Nanobody variants against a Nostocaceae ribbon-helix-helix protein

The target is a 56B-like ribbon-helix-helix domain-containing protein from Nostocaceae. The site is mostly helical, with contributions from a short loop and a strand.

Target sequence: MTVANNEITEFTVVKGTIPKSLKIQFKVFCVKKNLEMSEVLETLIKQWIQTGATIPQLSSHLVQDELEEIKGYIPKNLKYQFKVLCKQKQVTMRSVLYALITKLMEKDSFRE

Starting nanobody: EVQLVESGGGLVKPGGSLRLSCAASGFTFSSYYMAWFRQAPGKEREFVSKIKDDGRKHYADSVKGRFTISRDNAKNSLYLQMNSLRAEDTAVYYCARGVTDGFGEYDIWGQGTLVTVSS

Predicted structure:
Amino acid sequence: MTVANNEITEFTVVKGTIPKSLKIQFKVFCVKKNLEMSEVLETLIKQWIQTGATIPQLSSHLVQDELEEIKGYIPKNLKYQFKVLCKQKQVTMRSVLYALITKLMEKDSFRE
Amino acid sequence: EVQLVESGGGLVKPGGSLRLSCAASGFTFSSYYMAWFRQAPGKEREFVSKIKDDGRKHYADSVKGRFTISRDNAKNSLYLQMNSLRAEDTAVYYCARGVTDGFGEYDIWGQGTLVTVSS
């Protein structure tokens, strides 16, 4: 019996809920940077975990926009780490994604 | 010393094919995402394609279906197979190394190889 030891990275969905205007900004950012939304979400989550998983504080914004879903596909092991940390910090994955995308868009608009 | 050296450019007729190569040295090639960019005379440099360290590939819409990026980690080499070439593909093509965990940043660039698509 021959055993092949190939590691295949499995991907799974991660979902966020964000204002429509922020989603448009995020899509424009991805196009301008030649990035897919999934790879940006993956990087944001990795960086959040690596920098101590600080509980995000969302700015006080008027919720005038419709909230819309975004989806990305990230490695299963990364989602597991993300889920565990969110549970430990008593926040949801959706709320952290919203905060991370908000911070990214604020940084990008400043740099224009 | 970290270096990227492109080769394989040349003159080709519309509809033709070329294969570009990029030889990498001075770093752990398999750990980095790699990309091709191009710059036509008088235009800004534009993204063509990238391949991540895990093998995932991405293409600009203008080249999708015609160009194929690949890598050979054993040879520290990046490739771009260009098929169905058009006059608008005429440009200097650059190999670039991605910044780990960046958002579309590249820190090492080759000197470029010229591709001319002309009748």

Every structure and binding effect described here is computed, not measured. Numbering runs sequentially along each chain and follows no antibody scheme.

In the starting model, the binder's CDR2 meets target F11 in the strand, E36 in the loop, and helical E39 and E42. CDR3 lies against the helices, while framework F47 rests on target N34.

The first mutant is R56Y/E105Q. In CDR2, R56 lies against target F11 and forms a salt bridge with E42, while E105 in CDR3 grazes target K33 and R111. The pair is predicted to bind far worse than the start. No reliable pose emerges, and although each edit removes a charge facing an opposite one, this mutant cannot apportion the blame.

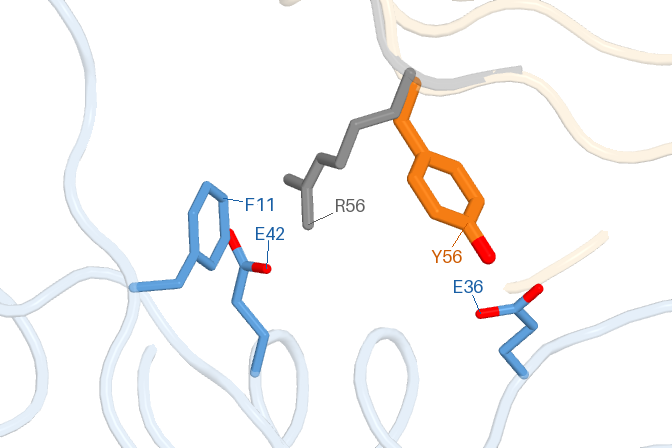
R56Y is overlaid on the earlier pose, with the old side chain gray, the new one orange, and target F11, E36 and E42 blue. Dashes in these pictures mark polar contacts in a single prediction; the text goes by what most predictions agree on, which may be fewer bonds.

E105Q alone changes only the glutamate near target K33 and R111. Computed binding goes down, though less steeply. The model cannot place the binder with confidence, but the loss suggests that negative charge is useful beside these basic residues.

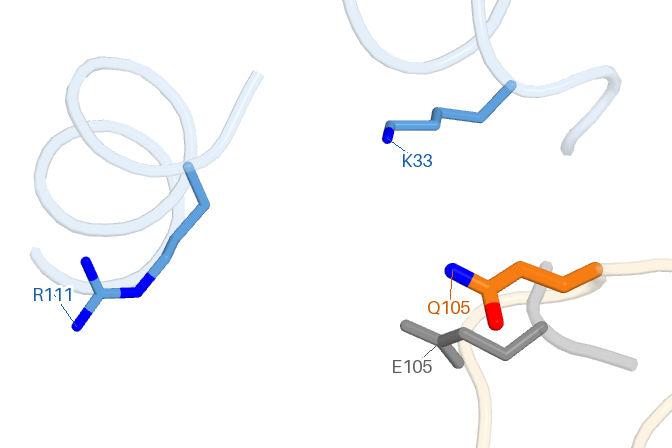
E105Q is shown with target K33 and R111.

F103L replaces the CDR3 ring that nestles among target F29, V40, T43, L44, Q47 and L104. It scores about level with the start, which remains the incumbent, the best design so far. Leucine still reaches target F29, T43 and L104, apparently covering enough of this largely hydrophobic patch.

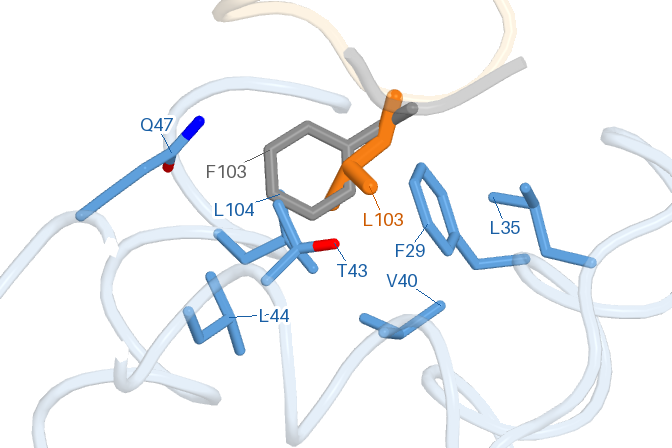
F103L is shown among target residues including F29, V40, T43 and L104.

E105D shortens the acid at the edge of target K33 and R111. Computed binding hardly moves, and the edit is not kept. Aspartate forms salt bridges with both, but binder D54 now sits near target E42, and binder R56 near target K46. These like charges may cancel the gain.

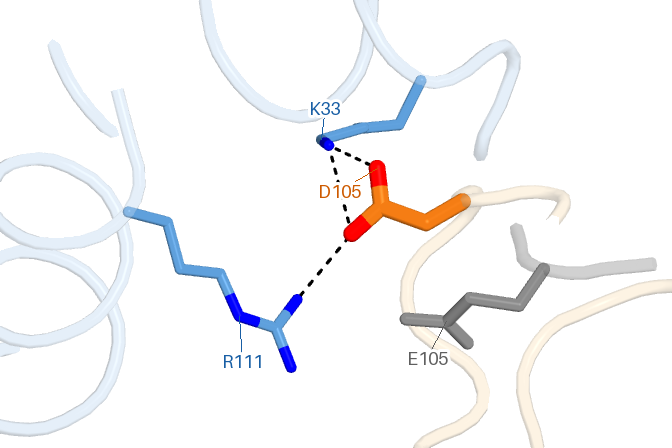
E105D is shown beside target K33 and R111.

F103L/G104N changes both the ring in the hydrophobic patch and the adjacent glycine, which brushes target K33 and L35. This mutant scores below the incumbent. Its pose is uncertain, but since F103L alone is neutral, suspicion falls on asparagine, which may crowd the target or restrict the loop.

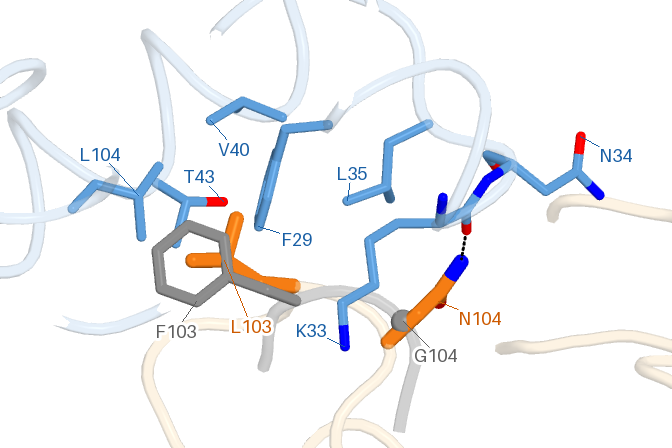
F103L/G104N is shown with target residues including F29, K33, L35 and T43.

K50V replaces a CDR2 lysine that is salt-bridged to target E39. Computed binding drops sharply. There is no dependable pose to inspect, but a short, uncharged valine cannot pair with glutamate, which is the likely cost.

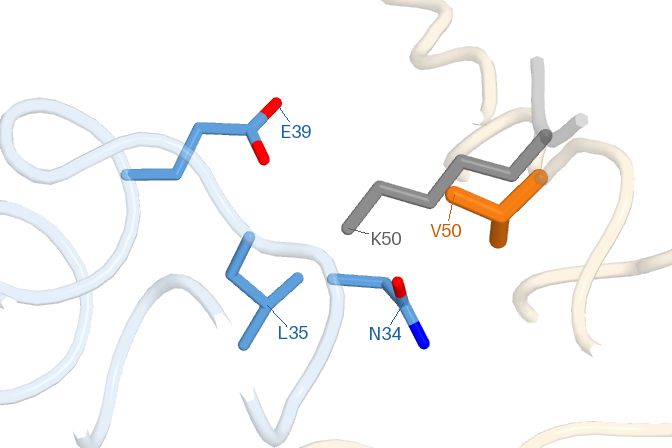
K50V is shown with target N34, L35 and E39.

R56K/D101R alters the arginine on target F11 and E42, together with a CDR3 aspartate that makes a backbone hydrogen bond to target Q47. It is predicted to bind much worse, and its placement is unresolved. Lysine may be a poor substitute for arginine's flat guanidinium group, or the new arginine may repel target K46; the effects cannot be separated.

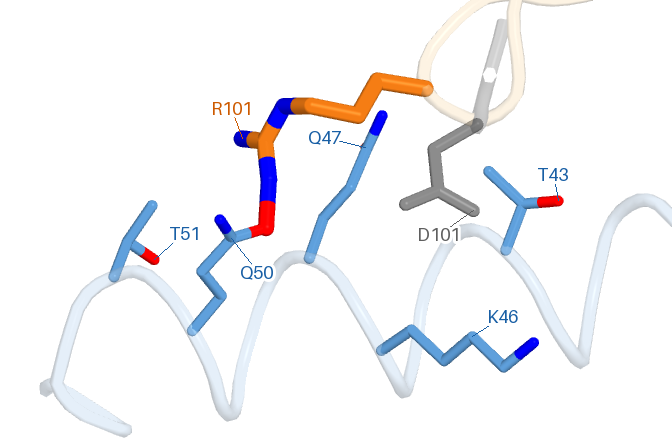
D101R is shown with target residues including T43, K46 and Q47.

H58F exchanges the CDR2 histidine resting against target E36. The mutant scores above the start and becomes the incumbent. Phenylalanine contacts both E36 and E39 of the target, probably along their aliphatic stems. Binder K50 also gains a hydrogen bond to the backbone of target N34, and binder E105 a salt bridge to target K33, suggesting that the whole nanobody seats better.

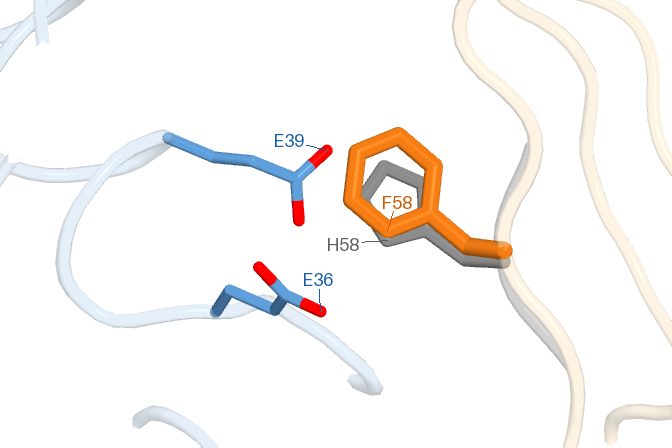
H58F is shown with target E36 and E39.

On this H58F background, K50N replaces the lysine that now engages both target E39 and the N34 backbone. It scores far below the incumbent, without a trustworthy pose. With polar asparagine failing as valine does, the position seems to need lysine's reach and charge.

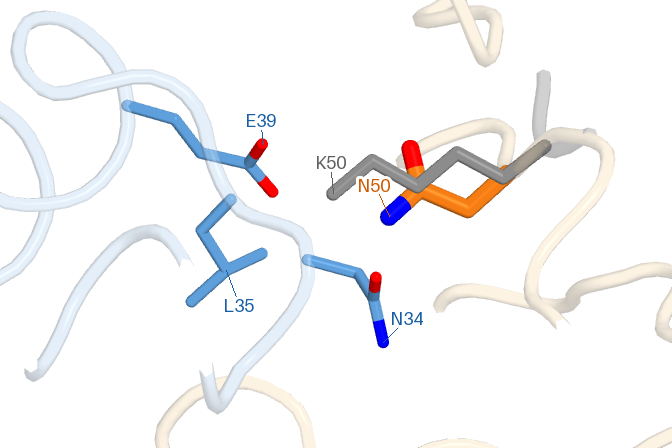
K50N is shown near target N34, L35 and E39.

R56F/F58R swaps the arginine on target F11 and E42 with the ring on target E36 and E39. Computed binding falls a long way. The model settles on no clear arrangement, but since net charge is unchanged, where the charge and the ring sit presumably matters.

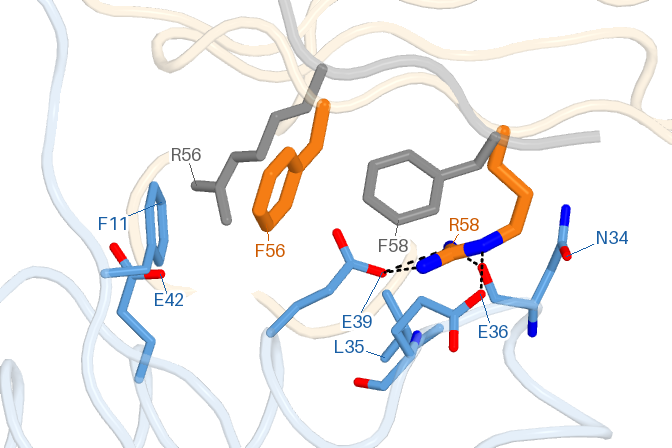
R56F/F58R is shown with target residues including F11, E36, E39 and E42.

F103Q puts an amide in place of the ring lying among target F29, V40, L44 and their neighbours. The prediction is for far worse binding. No firm pose results; given that leucine is tolerated, polarity is a likelier problem than loss of the ring itself.

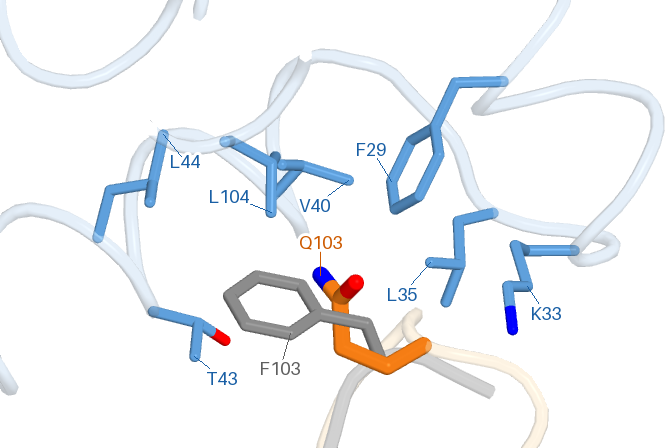
F103Q is overlaid on the earlier pose, with target residues including F29, V40, L44 and L104.

D54S/G104E changes two peripheral contacts, the CDR2 aspartate skimming target F11 and the glycine beside target K33 and L35. This pair scores far below the incumbent and cannot be placed reliably. A need for glycine would fit the G104N result too, but a cost from D54S cannot be excluded.

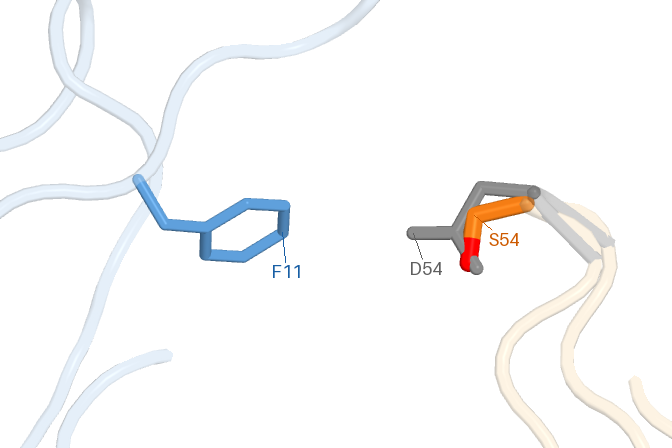
D54S is overlaid on the earlier pose beside target F11.

Next is K52R/D101L. In the incumbent, K52 of CDR2 lies against target E39 without the salt bridge it makes in the start, and D101 has its backbone hydrogen bond to target Q47. Computed binding goes up greatly, and both edits are carried forward. R52 forms a salt bridge with target E39, while L101 keeps the backbone bond and lays its side chain across target T43, K46 and Q47. Better charge pairing and extra buried surface are both plausible contributors, and neither is tested alone.

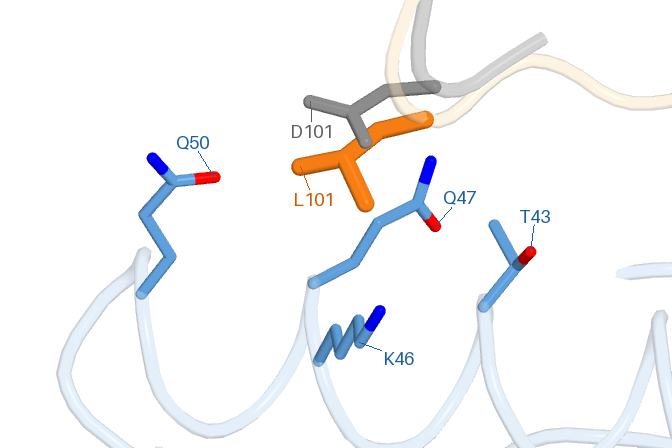
D101L is shown with target T43, K46, Q47 and Q50.

F58Y adds a hydroxyl to the ring on target E36 and E39. Predicted binding is essentially unchanged, so phenylalanine stays. Tyrosine makes the same contacts, suggesting that the ring is what counts, and a new salt bridge from binder R52 to target E42 brings no evident net benefit.

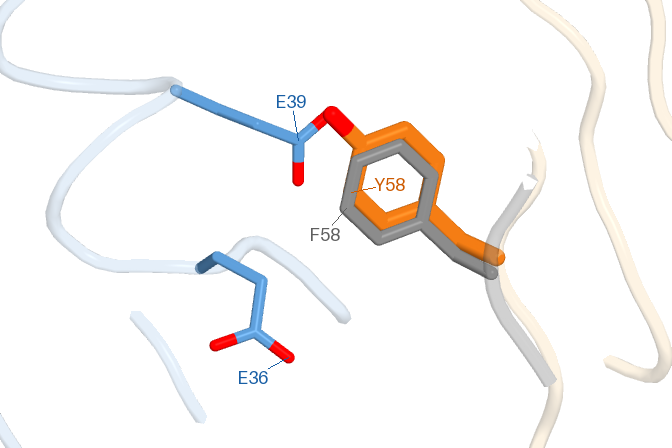
F58Y is shown against target E36 and E39.

D53R reverses the charge of a CDR2 residue in only glancing contact with target N6. It is predicted to bind far worse. The pose is uncertain, and so slight a contact does not explain the loss. Perhaps aspartate helps organise a loop already rich in positive charge.

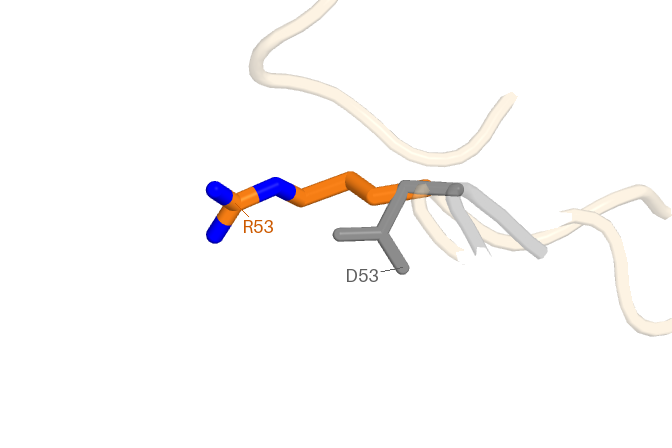
D53R is shown with no target residue close enough to draw.

R56Y now comes on its own, removing the arginine that spans target F11 and E42. Computed binding goes down steeply, leaving no convincing pose. Tyrosine could in principle lie against target F11 but cannot make the salt bridge, which points to the charge pair as an important part of arginine's role.

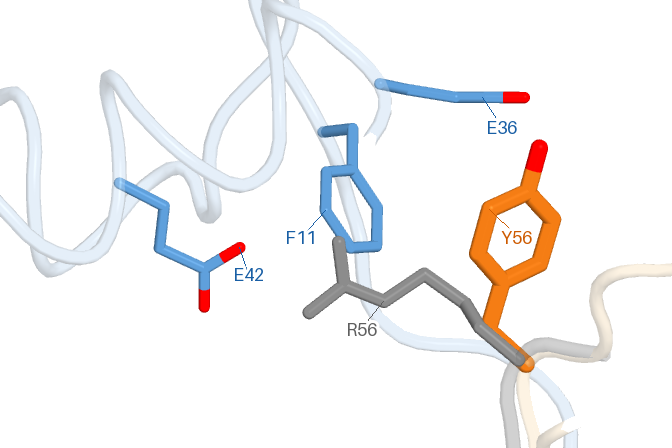
R56Y is overlaid on the earlier pose with target F11, E36 and E42.

Y33L changes a CDR1 tyrosine that has no consistent contact with the target. The mutant is predicted to bind better and becomes the incumbent. Leucine has no consistent contact either, so the interface offers no direct explanation; an effect on the neighbouring binder loops is possible.

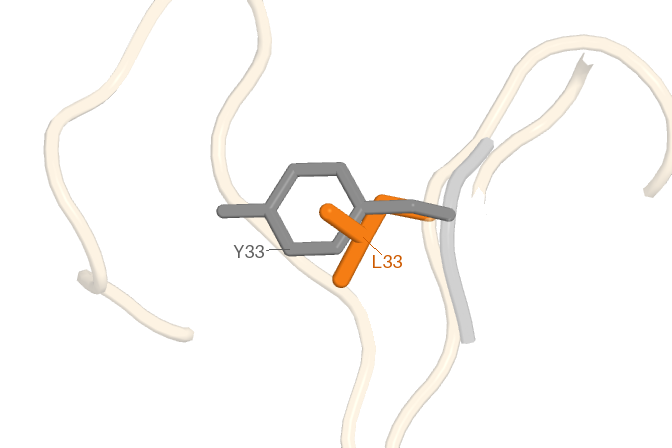
Y33L is shown without target residues, none being near enough to draw.

G102N adds a side chain to the CDR3 glycine that just reaches target T43. It scores far below the incumbent. Asparagine finds no stable partner on the target, binder L101 loses its contact with target T43, and binder R52 ends up near the like charge of target K46. The added bulk or reduced backbone freedom probably shifts the loop.

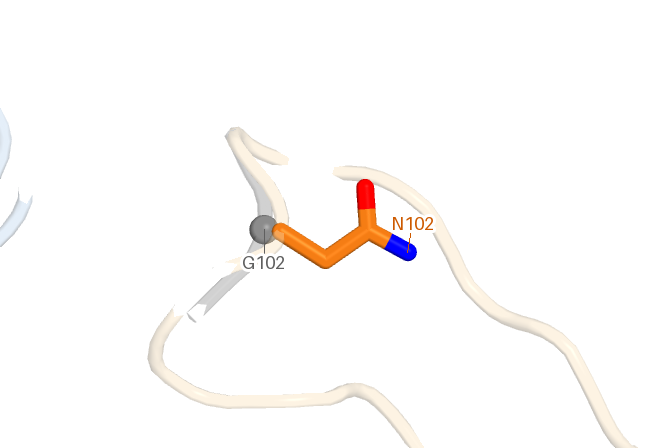
G102N is shown with no target residue in drawing range.

F103E introduces an acid where the ring contacts target F29, V40, T43, L44, Q47 and L104. Computed binding falls heavily, and the model offers no credible pose. Burying a charge in this patch should be costly, in keeping with the loss for glutamine and the tolerance of leucine.

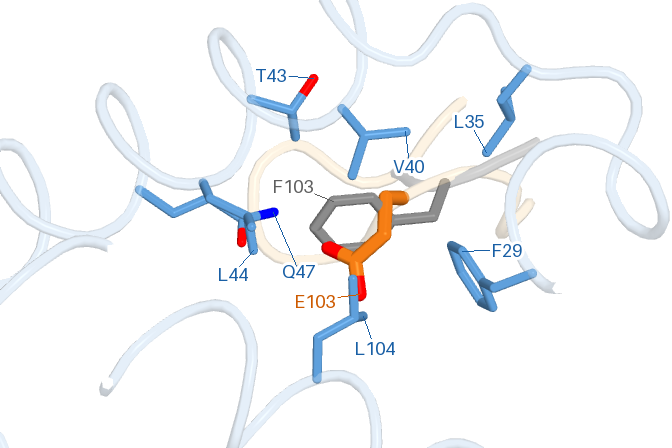
F103E is shown among target residues including F29, V40, L44 and L104.

The best design of the series is Y33L/K52R/H58F/D101L. It is predicted to bind far better than the start, with a confidently modelled interface.

Final sequence: EVQLVESGGGLVKPGGSLRLSCAASGFTFSSYLMAWFRQAPGKEREFVSKIRDDGRKFYADSVKGRFTISRDNAKNSLYLQMNSLRAEDTAVYYCARGVTLGFGEYDIWGQGTLVTVSS

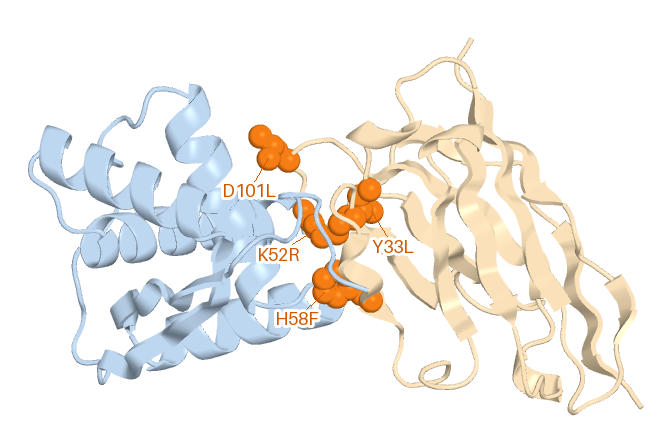
The final complex is shown with the target pale blue, the binder pale orange, and side chains that differ from the start as orange spheres.

The predictions favor a binder that meets this target's acidic stretch with long basic side chains from CDR2: K50 for target E39 and the N34 backbone, R52 for target E39, and R56 for target E42 and F11. Beside them, binder position 58 does well with phenylalanine or tyrosine over target E36 and E39. In CDR3 they favor a hydrophobic residue at 103, phenylalanine or leucine, for the patch around target F29 and L104. Leucine at binder 101 covers target T43, K46 and Q47, though its benefit is seen only together with R52.

Around this core, the binder scores best with leucine at 33, an acid at 105, and D53, G102 and G104 retained, although the evidence for G104 comes only from paired edits. The changes to avoid, on these predictions, are removing the positive charge at 50 or 56, putting arginine at 53, crowding those CDR3 glycines, and placing a polar or charged side chain at 103.